Biochemist: Which surface of the target does this minibinder cover?

Structural biologist: A patch made mostly of loops, with exposed aromatic and acidic side chains, on a Peptidase_C39 like family protein from Micromonosporaceae. Every structure and binding outcome here is computed, not measured.

Biochemist: The target sequence is: MRTDILRKTVLTAAGVAATAGGIAGPAVAAHAADNKPAQRELNVRYEAQPNFYYCGPAATRNALSVQGKDINVDAMAKEMGTTENGTNSINDITPVLNKETGKDAYHSVEIKNNKADTKQTDTLRTDIVHAVNDGRAVVANIAGTATDTDGNTHSFEGGHYISVVGYHNDGKTVTIADSANPNTASYQISVDNLANWIATRGYSA

The 74-residue starting binder is: GKVDPSKMSESEKKELTVWFAEEYEVLFSKVKEKYLDALSKDEYDNLRDEKSQIFYAAVKEFDVKAIEELVASV

Predicted structure:
């Protein structure tokens, strides 16, 4: 019953629009006196995940693409140990990010509480700004529902992985590349909302 | 029942993948609504992980009926 309804609804989804094209924000010349740009967007070679359980490999592949790494998503899945049960945690991703980056640039950061506190949120902001200025995207493990800056909601109550590929307003707003649905491949979210979306899980930056 | 992916077009497979994602969200919205406040954090996390493992096993087998039954059970 629901399968028949789903089939009709899904035909409007752009699942075949999983392209290797980049998600590029506007090039903004940062004029900060301390040479730290107020905003920056990395060029991601976006691909939608090819199946339900590949959100970890797809997020990691998209994150590495900002460095010019073009790793096949199946190879990525094998490297981090993704199975038909998904990817276990951000701790399976961090070693892969470092190996493919070629240096120990990434560290797993946990937000263990059900809600991020101010210090955890500010740490996330500075970690994103630092990573993006180093030419690296952040990978985050999120769960629950979050609202983006346009007021749209994104819901992954069972868990999901996303790539953080840019920031604005000194990292108070961040740009997400999301492999789950190519029709919502990119959106911006406040760092406060992102920190609470990560809460109970973690990120690699 | 199970569907046979070797008898599905690429378009049908993509439709099914989106349906899996939609049912996963329905399942865990129900799990959250029913159990988040009723269980301790550890009990909730274990239940969520158990339901997730059952869901993923059904996806592996393309077992649409098992997914419908799982979602309905919550």
């Amino acid at each position: 019953m629901r399968t028949d309804i789903l089939r009709k609804t899904v035909l409007t989804a752009a699942g075949v629009a999983a392209t290797a094209g980049g998600i590029a924000g506007p090039a903004v010349a940062a004029h900060a006196a301390d040479n730290k740009p107020a905003q920056r967007e990395l060029n991601v070679r976006y691909e939608a995940q090819p199946n339900f359980y590949y959100c970890g490999p797809a997020a990691t592949r998209n994150a590495l693409s900002v460095q010019g790494k073009d790793i096949n998503v199946d190879a990525m899945a094998k490297e981090m140990g993704t199975t038909e049960n998904g990817t276990n945690s951000i701790n399976d991703i961090t070693p892969v990010l470092n190996k493919e980056t070629g240096k120990d640039a990434y560290h797993s950061v946990e937000i263990k509480n059900n809600k991020a506190d101010t210090k955890q949120t500010d740490t996330l902001r500075t970690d994103i700004v630092h990573a993006v200025n180093d030419g690296r995207a952040v990978v985050a493990n999120i769960a629950g529902t979050a609202t983006d800056t346009d007021g749209n909601t994104h819901s992954f109550e069972g868990g999901h992985y996303i790539s953080v590929v840019g920031y604005h307003n000194d990292g108070k707003t961040v740009t997400i590349a999301d492999s789950a649905n190519p029709n919502t491949a990119s959106y911006q979210i406040s760092v406060d909302n992102l920190a609470n979306w990560i809460a109970t899980r973690g990120y690699s930056a | 029942g199970k569907v046979d992916p070797s008898k599905m077009s690429e378009s049908e497979k993509k439709e099914l993948t989106v349906w899996f994602a939609e049912e996963y969200e329905v399942l865990f919205s129900k799990v959250k609504e029913k159990y988040l406040d009723a269980l301790s954090k550890d009990e909730y996390d274990n239940l969520r992980d158990e339901k997730s493992q059952i869901f993923y096993a059904a996806v592996k087998e393309f077992d649409v009926k098992a997914i419908e039954e799982l979602v309905a059970s919550v």

What happens on mutating tyrosine 24 to valine, in the binder's first helix?

Structural biologist: The variant is inferior by the score, so the start remains the running best. Tyr24 lies against the target's Phe52 and Gly158 and hydrogen-bonds to the Gly158 backbone. Valine is shorter and lacks the hydroxyl, which may explain the loss, but this variant cannot be placed reliably.

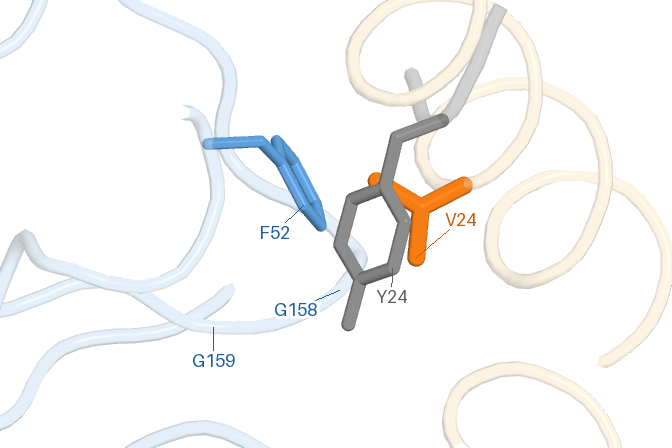
Tyrosine 24 to valine, with the old side chain gray, the new one orange, and target residues Phe52, Gly158 and Gly159 blue. In every panel, a dashed line is a polar contact in that particular model; the description keeps to bonds found in a majority of the models.

Biochemist: And alanine 21 to isoleucine, in the same helix?

Structural biologist: That is expected to enhance affinity greatly, and it becomes the running best. Alanine touches only the target's Phe52, whereas isoleucine also reaches Gln49, Phe156 and Ala180, probably filling a partly hydrophobic hollow. The binder shifts, bringing its Val18 to target Asn181 and its Val59 and Lys60 to target Tyr53, although Tyr24 loses its hydrogen bond.

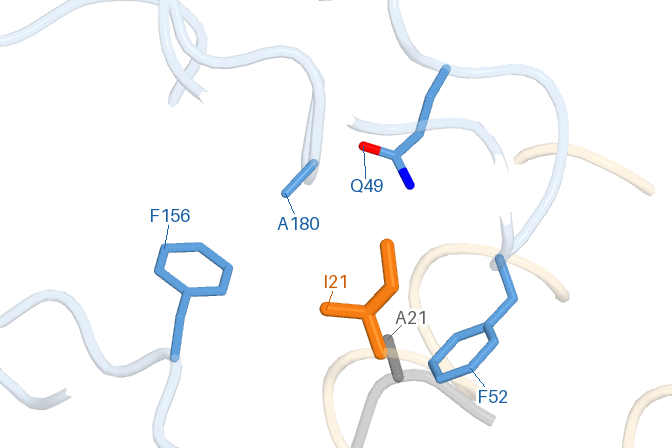
Alanine 21 to isoleucine, with target Gln49, Phe52, Phe156 and Ala180.

Biochemist: What about isoleucine 21 to glutamate?

Structural biologist: The modelled interaction gets much weaker, so isoleucine stays. No dependable binding arrangement emerges. Presumably a carboxylate is costly to bury where isoleucine meets the target's Phe52 and Phe156 rings.

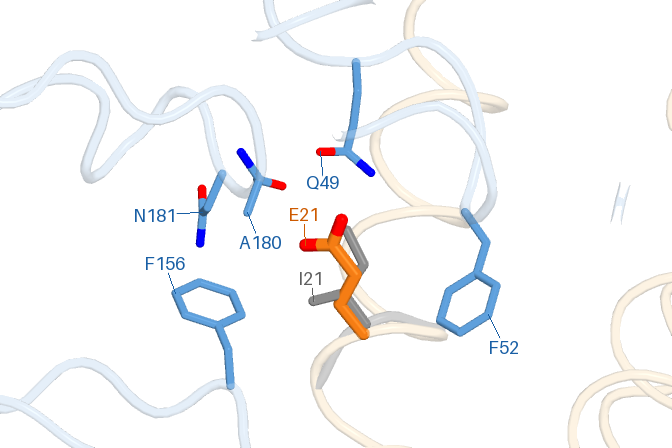
Isoleucine 21 to glutamate, overlaid on the earlier pose, with target residues including Phe52 and Phe156.

Biochemist: In the second helix, how does valine 59 to leucine fare?

Structural biologist: It is superior by the score and is carried forward. Both side chains rest on the target's Phe52 and Tyr53. Leucine's extra reach may suit those rings, but the contacts do not clearly explain the gain: the binder moves and gives up interactions, including the salt bridge from its Lys32 to target Glu157.

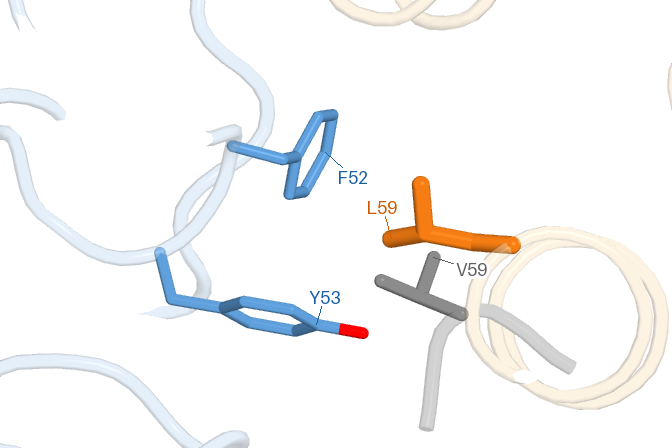
Valine 59 to leucine, beside target Phe52 and Tyr53.

Biochemist: What does isoleucine 21 to tryptophan do?

Structural biologist: It is expected to reduce affinity sharply and is dropped. Isoleucine nestles against the target's Gln49, Phe52 and Ala180, while the tryptophan variant has no trustworthy placement. The double ring is probably too large, so hydrophobic character alone seems insufficient here.

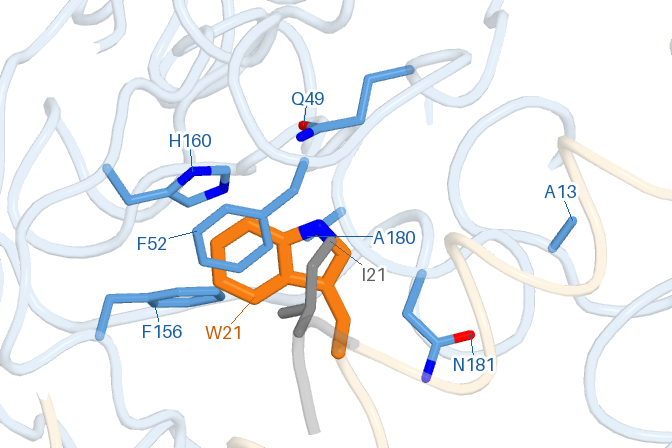
Isoleucine 21 to tryptophan, with target residues including Gln49, Phe52, Phe156 and Ala180.

Biochemist: And leucine 59 to arginine?

Structural biologist: By the score it is far inferior, and leucine stays. The prediction leaves the binder's position uncertain. A long, charged side chain is plausibly a poor replacement for leucine's compact, nonpolar contact with target Phe52 and Tyr53.

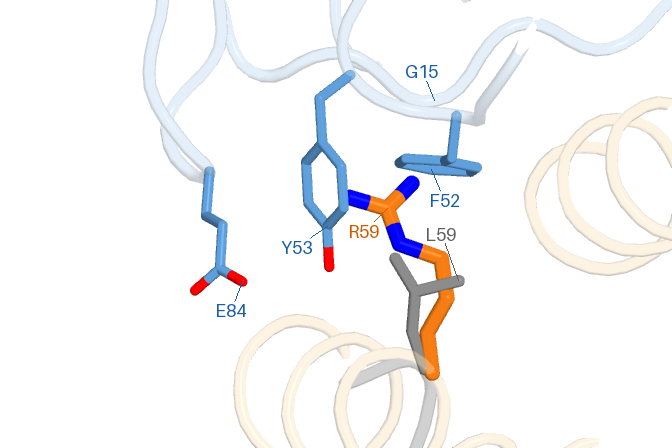
Leucine 59 to arginine, overlaid on the earlier pose, near target Phe52, Tyr53 and Glu84.

Biochemist: Back in the first helix, what about valine 18 to isoleucine?

Structural biologist: The modelled interaction gets weaker, so valine is retained. Valine touches the target's Asn181; isoleucine meets Pro182 instead, with the binder displaced. The added methyl group may nudge the helix into a less favorable seat.

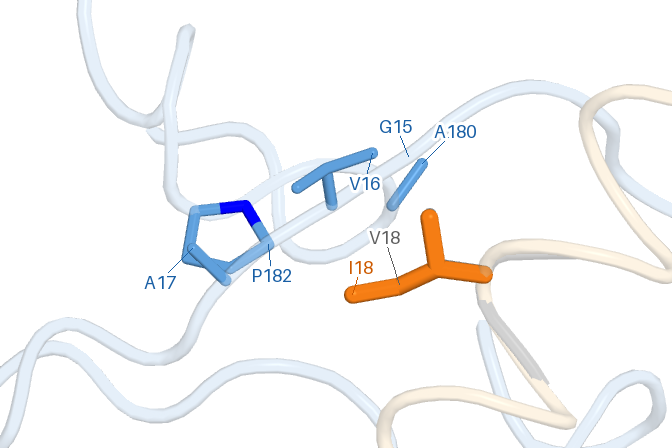
Valine 18 to isoleucine, with the old binder overlaid on the new pose, near target Ala180 and Pro182.

Biochemist: How does phenylalanine 20 to histidine turn out?

Structural biologist: This mutation is expected to reduce affinity greatly and is not kept. Either ring, projecting from the first helix, only grazes the target's Phe52, so direct contacts do not explain the result. The binder docks differently, however, suggesting that the nonpolar ring supports its arrangement in a way the more polar histidine cannot.

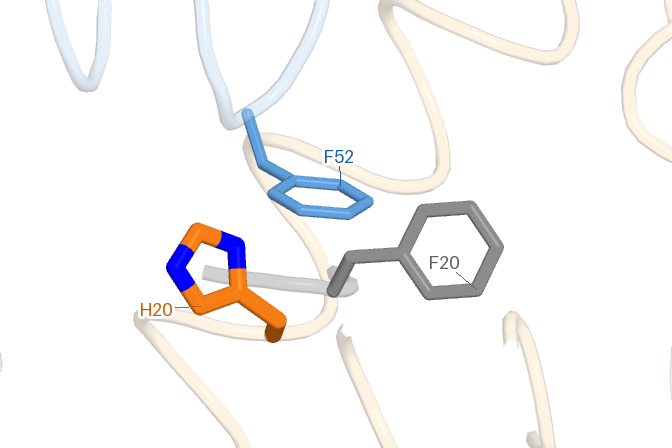
Phenylalanine 20 to histidine, beside target Phe52.

Biochemist: What about leucine 59 to phenylalanine?

Structural biologist: It is far inferior by the score, leaving the running best unchanged. The ring contacts the target's Asn51 and Phe52 rather than Phe52 and Tyr53. As the binder shifts, its Lys32 regains the salt bridge, but its Thr17, Glu22 and Tyr24 lose contacts with target Asn51, Asn181 and Gly158, respectively. The bulkier side chain seems to disturb the wider fit.

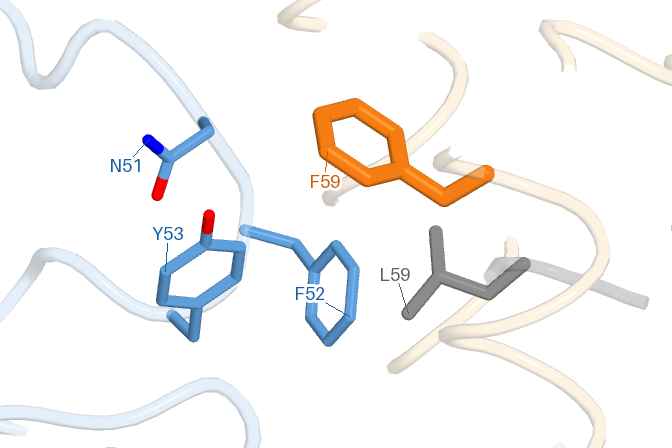
Leucine 59 to phenylalanine, with target Asn51, Phe52 and Tyr53.

Biochemist: And phenylalanine 28 to leucine, in the first helix?

Structural biologist: The modelled interaction gets stronger, making this the running best. Both residues lean on the target's Glu157. With leucine, the binder resettles and its Lys32 pairs with Glu157 again, while its Tyr24 leaves target Gly158. The smaller side chain may give that charge pair room to form.

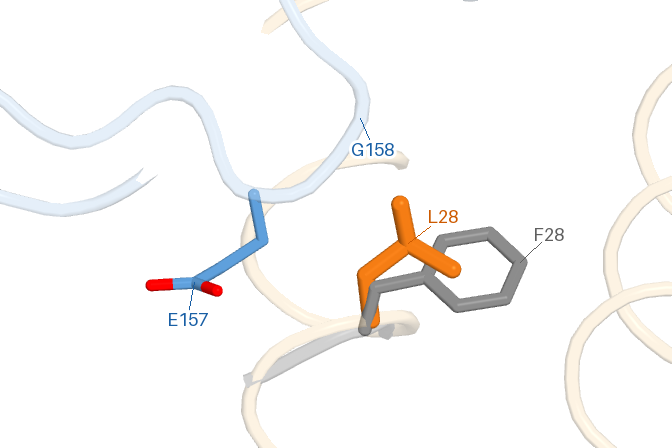
Phenylalanine 28 to leucine, with the old binder overlaid on the new pose, near target Glu157 and Gly158.

Biochemist: What comes of glutamate 25 to aspartate, one helical turn away?

Structural biologist: It is expected to enhance affinity and joins the running best. Aspartate keeps the hydrogen bond to the target's Glu157 backbone and adds one to Ser155, on a strand. It no longer touches target Phe156, but the binder adjusts so that its Ile21 does, and its Phe20 settles against target Phe52. With charge unchanged, the shorter reach probably gives better geometry.

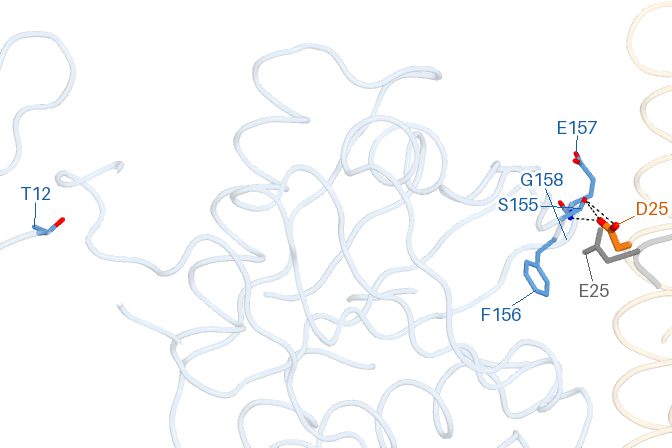
Glutamate 25 to aspartate, with target residues including Ser155, Phe156 and Glu157.

Biochemist: How about threonine 17 to valine?

Structural biologist: The two are comparable by the score, and threonine stays. At this first-helix position, either sits against the target's Asn51. They are similar in shape, so threonine's hydroxyl appears to contribute little.

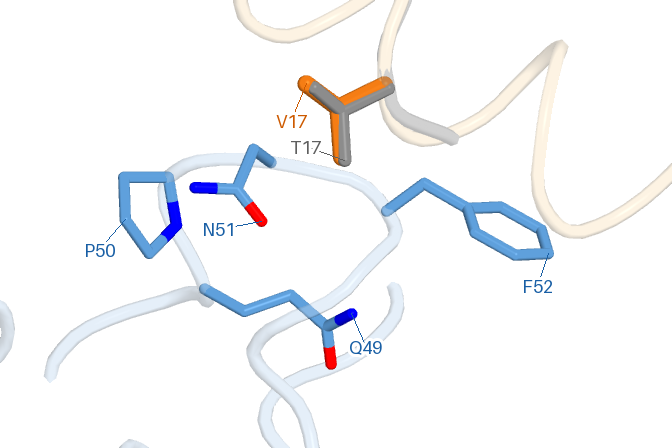
Threonine 17 to valine, with target Gln49, Pro50, Asn51 and Phe52.

Biochemist: And lysine 60 to tyrosine, in the second helix?

Structural biologist: Predicted affinity is essentially unchanged, so lysine is retained. Its salt bridge with the target's Glu84 gives way to tyrosine lying against the same residue. That packing may compensate, or the salt bridge may be worth little.

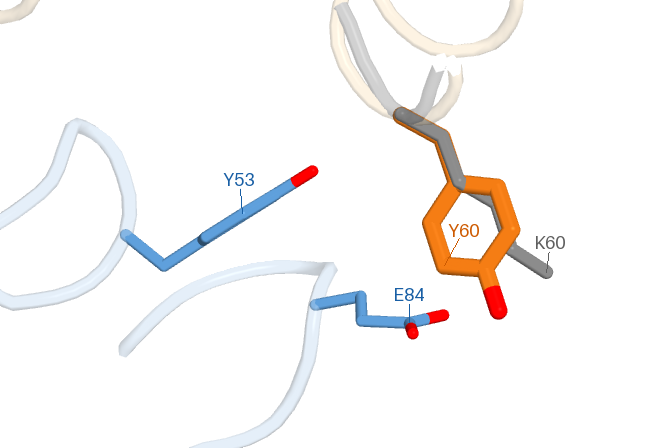
Lysine 60 to tyrosine, beside target Tyr53 and Glu84.

Biochemist: What does arginine 48 to glutamate do, in that same helix?

Structural biologist: The modelled interaction gets much weaker, and arginine stays. In the running best it hydrogen-bonds to the target's Glu157 backbone, whereas glutamate finds no lasting partner. The binder shifts, separating its Ile21 from target Phe156 and Ala180, and its Tyr56 from target Tyr53. A carboxylate cannot donate that hydrogen bond and may also be repelled by Glu157.

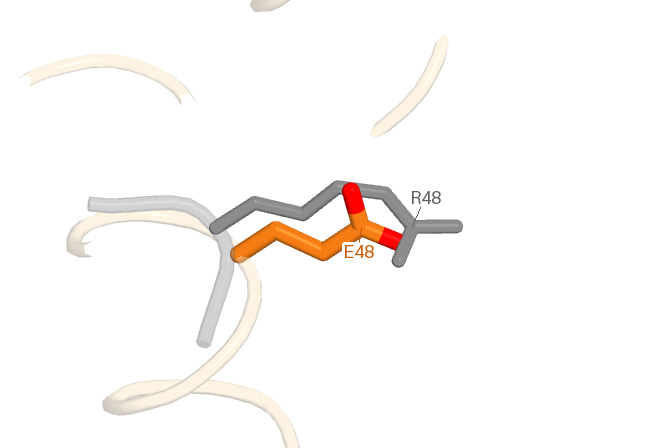
Arginine 48 to glutamate, with the old binder overlaid on the new pose and no target residue near enough to draw.

Biochemist: And leucine 59 to valine?

Structural biologist: It is about level by the score, so leucine remains. Valine still meets the target's Phe52 and Tyr53, while binder Tyr56 picks up target Glu84 and Asn85, and binder Lys60 gains a backbone hydrogen bond to Tyr53. These may offset the smaller side chain. Leucine's earlier advantage apparently depends on context, since binder positions 25 and 28 now differ.

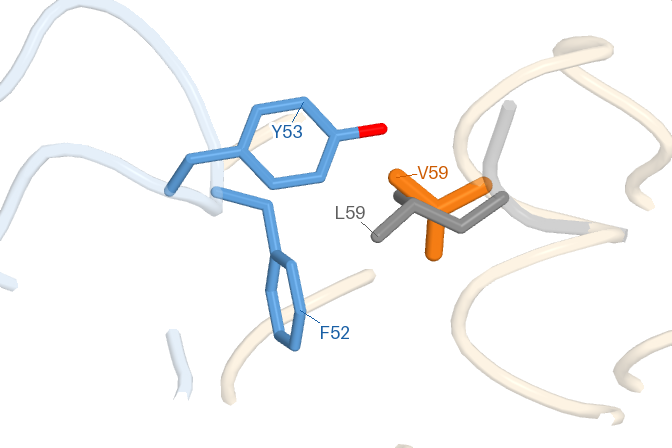
Leucine 59 to valine, beside target Phe52 and Tyr53.

Biochemist: Which variant ranks highest overall?

Structural biologist: The one combining alanine 21 to isoleucine, glutamate 25 to aspartate, phenylalanine 28 to leucine and valine 59 to leucine. It is far superior to the start by the score, with a confidently predicted interface. Its sequence is: GKVDPSKMSESEKKELTVWFIEEYDVLLSKVKEKYLDALSKDEYDNLRDEKSQIFYAALKEFDVKAIEELVASV

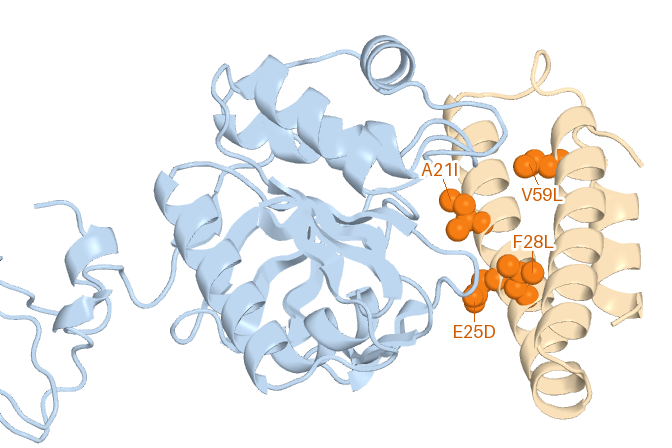
The whole final complex, with the target pale blue, the binder pale orange, and side chains that differ from the start as orange spheres.

Biochemist: So what does this target want from a binder?

Structural biologist: The predictions favor well-sized nonpolar side chains around the target's Phe52, Tyr53 and Phe156. On the binder, that means isoleucine at 21 and leucine or valine at 59, supported by Phe20, Tyr24 and Val18. Near the target's Ser155 and Glu157, they favor a short hydrogen-bond acceptor, aspartate, at 25, and a donor, arginine, at 48, with leucine at 28 beside the Lys32 salt bridge. Binder positions 17 and 60 tolerate the replacements tried. The predictions argue against charge or aromatic bulk at 21 and 59, alanine at 21, isoleucine at 18, histidine at 20, valine at 24 and an acid at 48.